Client: My target is a DUF5666 domain-containing protein from Pseudomonas: MKFFLLIPALFSFAVSAAETPTPPGPNPMQFTGRFFTLAANDPLGQIKPPAKIGYTALVLDEQITVRTDIGNLVTTDRVQFTLDEGDSLPNGAKVKLECGFVMGAETQHHFEPLFCGQSKLTVLR

The starting binder is a nanobody: QLQLVESGGGLVQAGGSMRLSCAASRNRAQEPYGWHRQAPGKQRELVAKITQDRGLMADSVKGRFTISRDNTKNTVYLQMNSLKVEDTAVYYCAAPVMQTGNLYWGQGTQVTVSS

Backbone model:
């Protein structure tokens, strides 16, 4: 006698988090302006042959003064952020940028005086 | 995913000292860290930040707290001296990852200052 044991297939569901459970940073704020993909020189000169580094920023209608997470004041008309991988917008698109935190140009990754972290981008008309 | 593990919290008498540690799960030798705290019924506040080689303190802790790092251990320290009862809080390590704009938090460590 041959016994066939049928084992039911267990479906493994990969549950991707629809939202990050991370709390916002200490100084949430938002901006309205126009989206641009820009380019800057490599501040460390490590790229060979020499090439510019692409980054994304919001360009505002006028300069603003912002108190950063460490309490210093920054005056600028540009806010750098990170666009989600695979997303793109045309240059000049009108957007709202919501930030979980805002910091100054503190690293080699900063090309504008302000950086918006934990960003959420909403396209406006 | 970046993981941050705080340690070193506990109970201390006012005027005492304590050192908190934040160990990162991967190399962050030139990356920024922040120490934040949240007292009961209050909003979370930044108390210290370290960038490449410079530490910045909030006014409420300036002269009493010092931030430093050991890049060989991927660890950031908060040295807390002259502790006051109002320093009682959960202390959190935070680290932004600039490539994604994400902010990662540790689990928090309780600091309780008794009078």

Where do they meet?

Consultant: The site combines target strands carrying F101, M103 and F115 with loops around P23, D69, T82, E106 to H110, and Q118. The binder's CDR3 covers the hydrophobic strand residues, while CDR1, CDR2 and framework residues H36, L46 and W105 meet the loops. Numbering is sequential along each chain, not by an antibody scheme. All structures and changes in binding here are computed predictions, unconfirmed by measurement.

Client: The first round makes K49V+L103F in the binder. What happens?

Consultant: K49, in CDR2, forms salt bridges with target D69 and E106 and rests against I70. L103, in CDR3, lies on target F101 and Q118. The pair is predicted to weaken binding, and no reliable pose emerges. Valine cannot make salt bridges and phenylalanine may be too bulky, but their effects aren't separated.

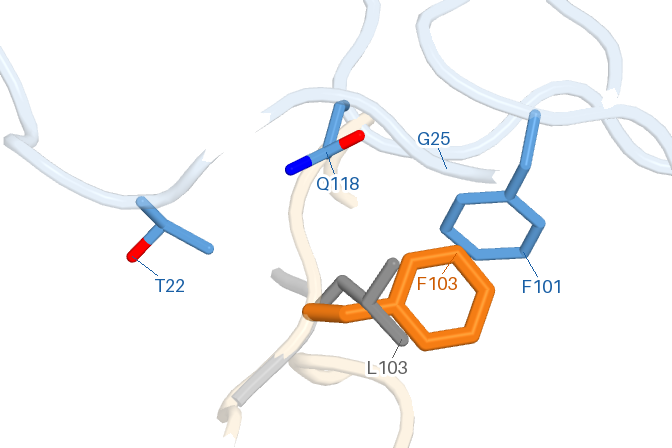
L103F, overlaid on the earlier pose near target F101 and Q118, with the old side chain gray, the new one orange and target residues blue. Each close-up shows one of several predicted models, with close polar atoms joined by dashes; the text counts only contacts that most of the models share.

Client: What about K49D alone?

Consultant: This reverses the charge of the lysine bridging target D69 and E106, and is predicted to be deleterious. The model cannot place the binder confidently, but an aspartate between two acidic residues would probably turn attraction into repulsion.

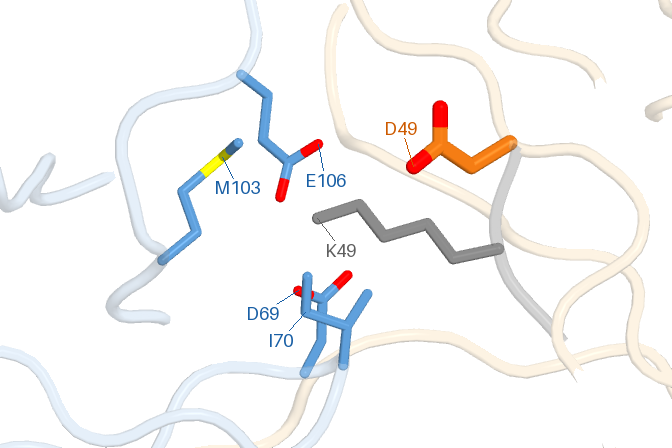
K49D with target D69, I70, M103 and E106.

Client: And L103D?

Consultant: Replacing the leucine that covers target F101 and Q118 is predicted to be harmful. The new contacts are uncertain, though a short, charged side chain is likely a poor partner for an aromatic ring.

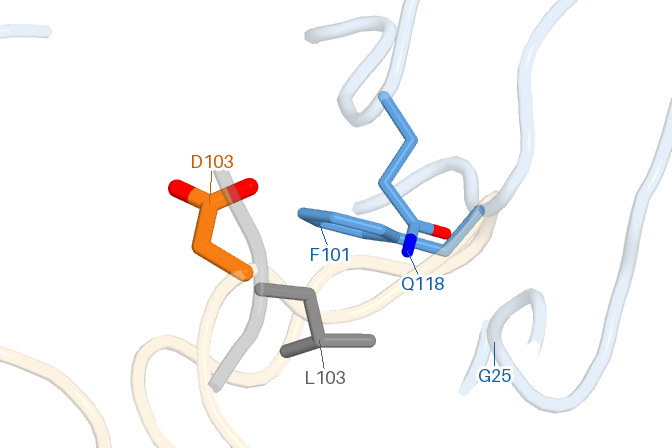
L103D, overlaid on the earlier pose, with target G25, F101 and Q118.

Client: How does E31Q+P32H fare in CDR1?

Consultant: E31 only grazes target H109, while P32 sits against T107. Together the mutations are predicted to weaken binding, with no dependable pose. Losing proline might loosen the loop, or losing the charge might matter.

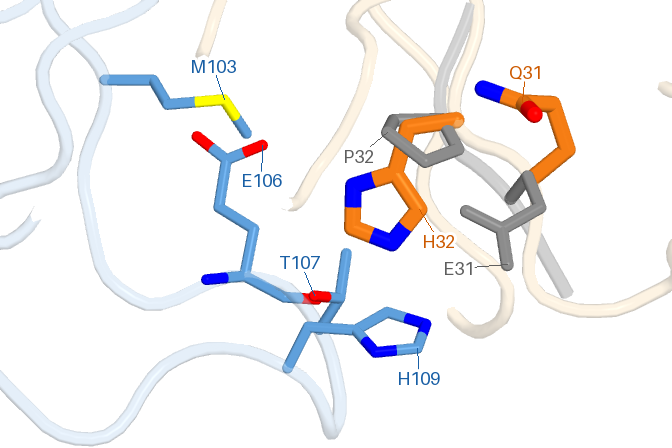
E31Q+P32H, overlaid on the earlier pose, near target T107 and H109.

Client: What does M98K+G101L do in CDR3?

Consultant: M98 nestles among target M103, H109, H110 and F115, and its backbone hydrogen-bonds to T82. G101 makes a backbone-to-backbone hydrogen bond with target Q118. The combination is predicted to be deleterious. Without a trustworthy pose, I can only suggest that lysine brings charge into a largely nonpolar patch, while leucine crowds a close backbone approach.

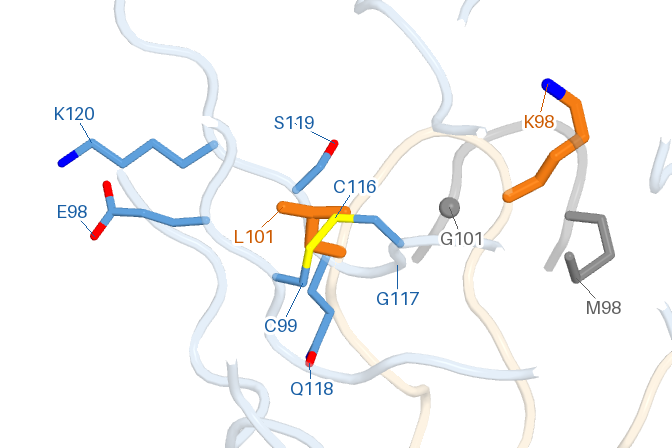
M98K+G101L, overlaid on the earlier pose, with target G117, Q118 and S119.

Client: And G101K by itself?

Consultant: The glycine paired with target Q118 gains a long side chain, which is predicted to be harmful. Where the binder then sits is unclear. Glycine fits tight spaces and permits unusual backbone angles, and either property could be needed here.

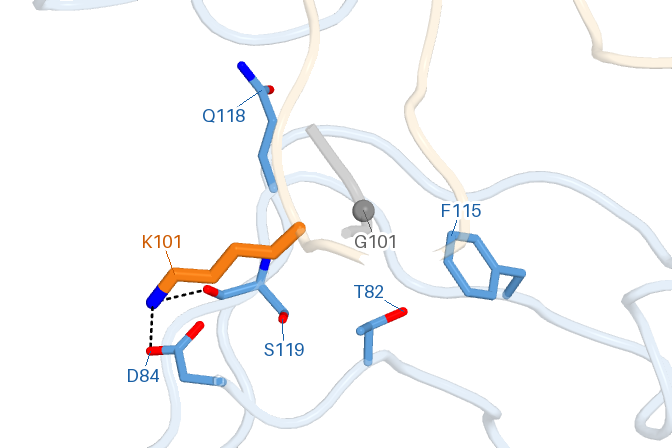
G101K with target T82, D84, F115 and Q118.

Client: What about E31Y?

Consultant: E31 has just its glancing contact with target H109. Tyrosine is predicted to weaken binding and yields no convincing pose. So faint an original contact doesn't explain the result.

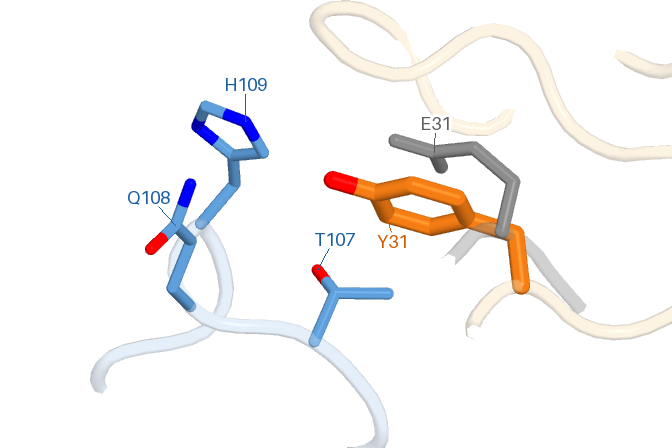
E31Y beside target T107, Q108 and H109.

Client: And E31L+M98L?

Consultant: E31 is at the edge of target H109, and M98 reaches M103, H109, H110 and F115. The two leucines are predicted to be deleterious, and their contacts are unresolved. Every variant replacing E31 fares worse, hinting that the glutamate matters, although leucine might also fit poorly at 98.

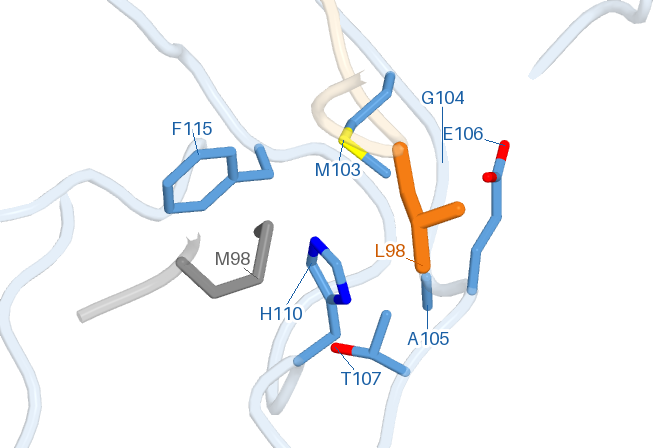
M98L, overlaid on the earlier pose, with target M103, T107, H110 and F115.

Client: What comes of M57Y+P96F?

Consultant: M57, in CDR2, has no consistent target contact, and P96, in CDR3, touches target F101. This round is predicted to strengthen binding, so it replaces the starting design as the current lead. Y57 merely brushes target I70, but F96 spreads across F101, M103 and F115. Binder R44 also picks up target P23, while K49 loses target I70 and M98 loses M103. An aromatic ring covering the hydrophobic strands is the likeliest explanation, though neither mutation is tested alone.

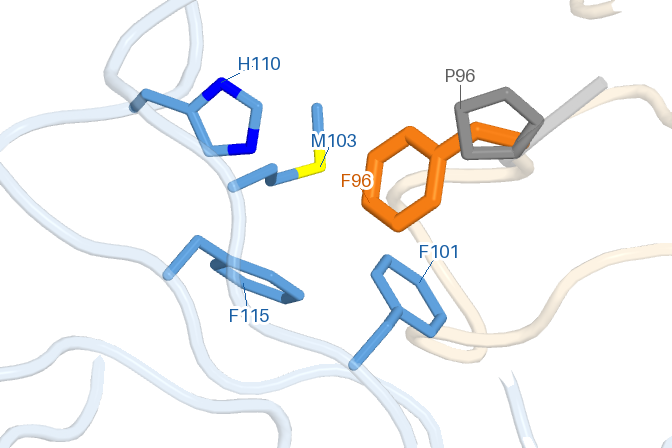
P96F with target F101, M103, H110 and F115.

Client: On that lead, what does T51Y+M98I do?

Consultant: T51, in CDR2, leans on target E106. M98 still contacts target H109, H110 and F115, with its backbone bond to T82. The pair is predicted to be beneficial, and both join the current lead. Y51 now lies against target T107, and I98 against T107 and H109, without the T82 bond. They may enclose that loop more snugly, but the credit can't be divided.

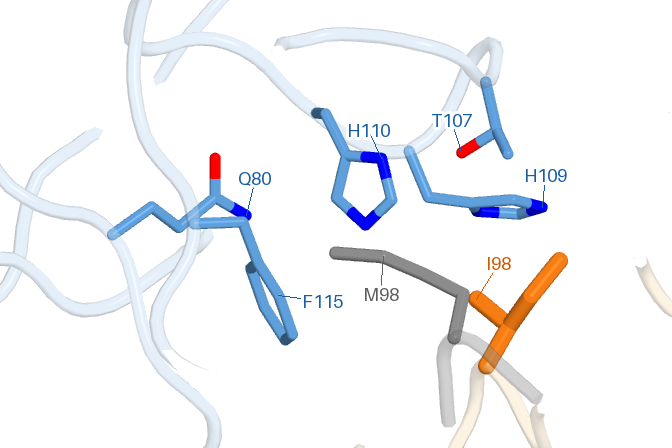
M98I with target T107, H109, H110 and F115.

Client: How about L103M?

Consultant: L103 still rests on target F101 and Q118. Methionine is predicted to be harmful. It keeps both partners, but binder F96 loses a contact with target H110 that it has in the current lead. The more flexible side chain may brace CDR3 less well.

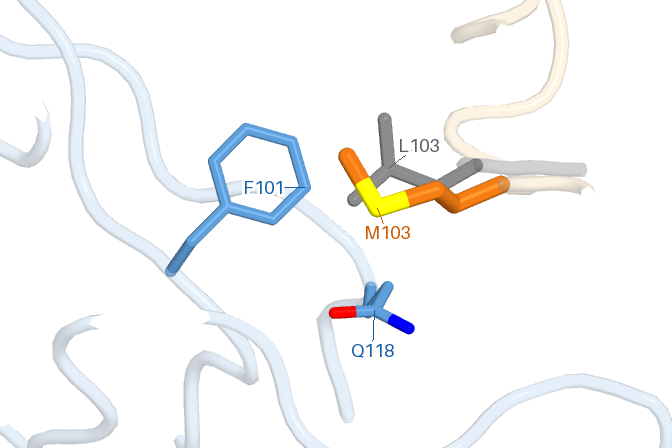
L103M with target F101 and Q118.

Client: And T100I?

Consultant: T100, in CDR3, only skims target T82. The mutation is predicted to weaken binding. Isoleucine makes no more of that contact, and F96 again loses target H110. Perhaps it trades a useful hydroxyl for hydrophobic surface that stays unburied.

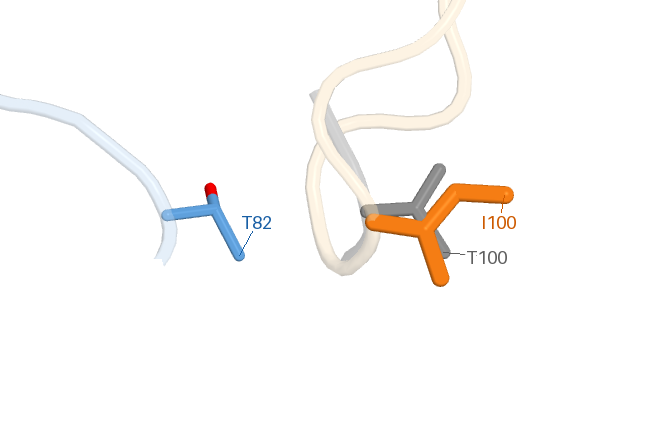
T100I beside target T82.

Client: What happens with N102P+L103V?

Consultant: In CDR3, N102 lightly touches target Q118, and L103 covers F101 and Q118. This is predicted to be strongly deleterious. The binder shifts, and neither new residue keeps a stable contact. H36 leaves target P26, and F96 leaves H110 and F115. New contacts from K49, Q99 and the T100 backbone to target I70, T82 and Q118, respectively, apparently don't compensate. Proline may distort the loop, and valine may be too short to reach F101.

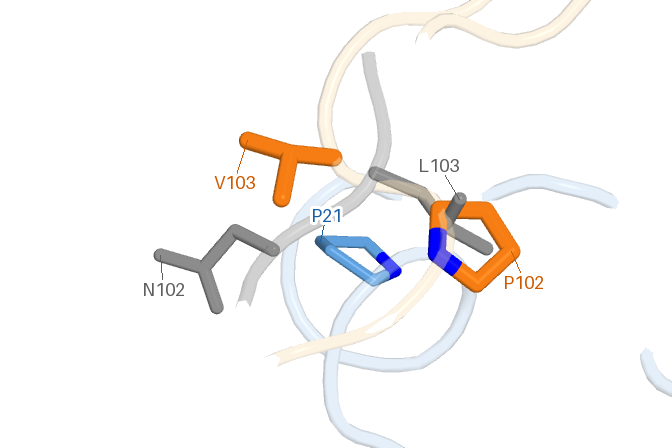
N102P+L103V near target P21, with the old binder overlaid on the new pose.

Client: What about Y57R+A58E in CDR2?

Consultant: Both old residues make marginal contact with target I70. The pair is predicted to weaken binding greatly, leaving no credible pose. Charges may be unwelcome beside I70, and target D69 could repel the glutamate, but the original contacts say little about so large a loss.

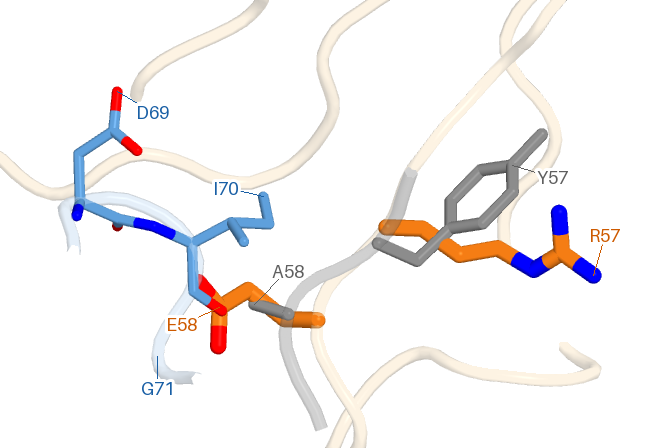
Y57R+A58E, overlaid on the earlier pose, with target D69, I70 and G71.

Client: And G101I?

Consultant: G101 retains its backbone bond to target Q118 in the current lead. Isoleucine is predicted to be very harmful, and the binder's placement becomes uncertain. Since charged and hydrophobic replacements both lose, the position probably needs glycine's small size or flexibility.

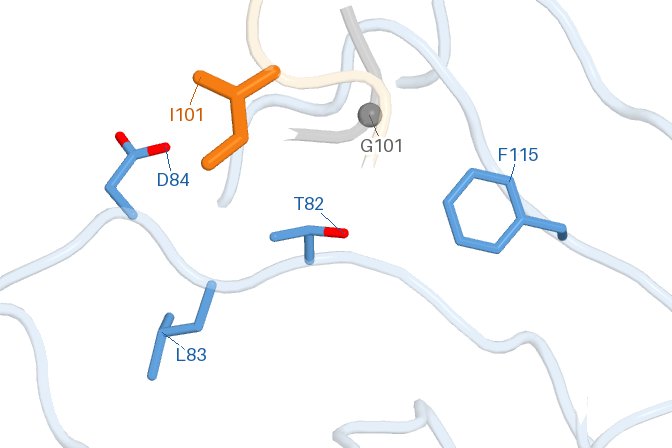
G101I with target T82, L83, D84 and F115.

Client: How does Y57L+T100P do?

Consultant: Y57 brushes target I70, and T100 brushes T82. The combination is predicted to be highly deleterious. Both light contacts persist, and F96 loses target H110, which hardly accounts for the size of the drop. Proline might strain the backbone beside G101, but losing the tyrosine could matter too.

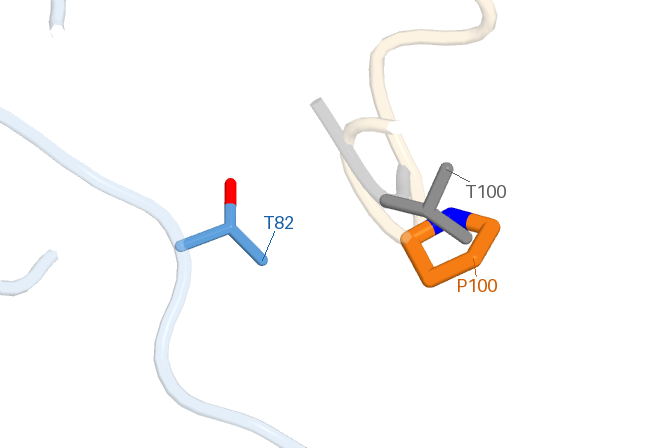
T100P beside target T82.

Client: What does P32I do?

Consultant: In the current lead, this CDR1 proline scarcely reaches target T107. The mutation is predicted to be helpful and is kept. I32 settles against target M103 and T107. Binder Y51 gains target Q108, W105 recovers a hydrogen bond to the P23 backbone, and F96 exchanges H110 for G117, so losing H110 need not be costly. Isoleucine probably extends the hydrophobic cover to M103.

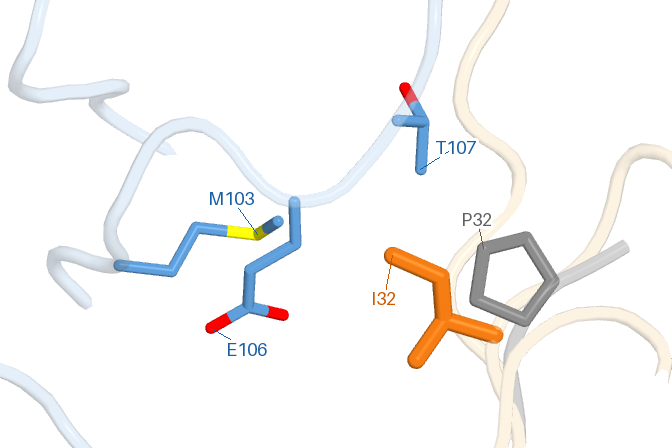
P32I with target M103, E106 and T107.

Client: Which design is best overall?

Consultant: The one carrying P32I+T51Y+M57Y+P96F+M98I: QLQLVESGGGLVQAGGSMRLSCAASRNRAQEIYGWHRQAPGKQRELVAKIYQDRGLYADSVKGRFTISRDNTKNTVYLQMNSLKVEDTAVYYCAAFVIQTGNLYWGQGTQVTVSS

It is predicted to bind far more strongly than the start, with moderate confidence in the modelled interface.

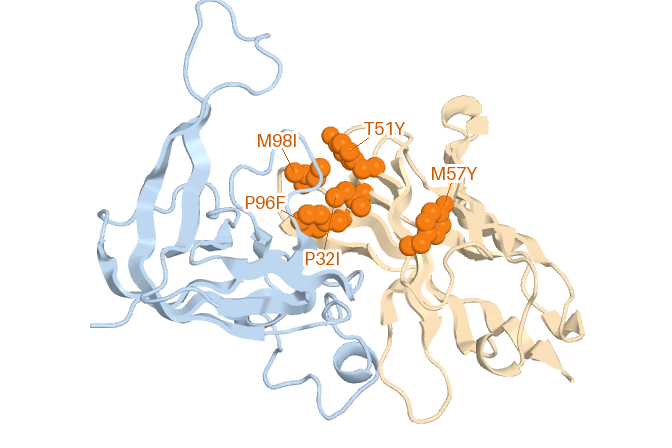
The whole final complex, with the target pale blue, the binder pale orange and side chains that differ from the start as orange spheres.

Client: So what does this target want from a binder?

Consultant: The predictions favor hydrophobic cover for its strands: an aromatic F96 over target F101 and F115, leucine at 103 against F101 and Q118, and isoleucine at 32 reaching M103. Along target T107 to H109, they favor Y51 and I98 as a pair, with the tyrosine hydrogen-bonding to Q108 in the final model.

They also favor keeping a positive K49 between target D69 and E106, and glycine at 101 for the backbone bond to Q118. Framework H36, L46 and W105 support the interface, as do CDR2 residues R54 and L56 at target E106, though none is varied.

They disfavor an acid at 49, any of the side chains tried at 101, and even conservative swaps at 103. Replacing E31 or T100, putting proline at 100 or 102, and charging 57 and 58 also look best avoided, although some of that evidence comes from paired mutations. Here, light contact with the target does not mean a residue is free to change.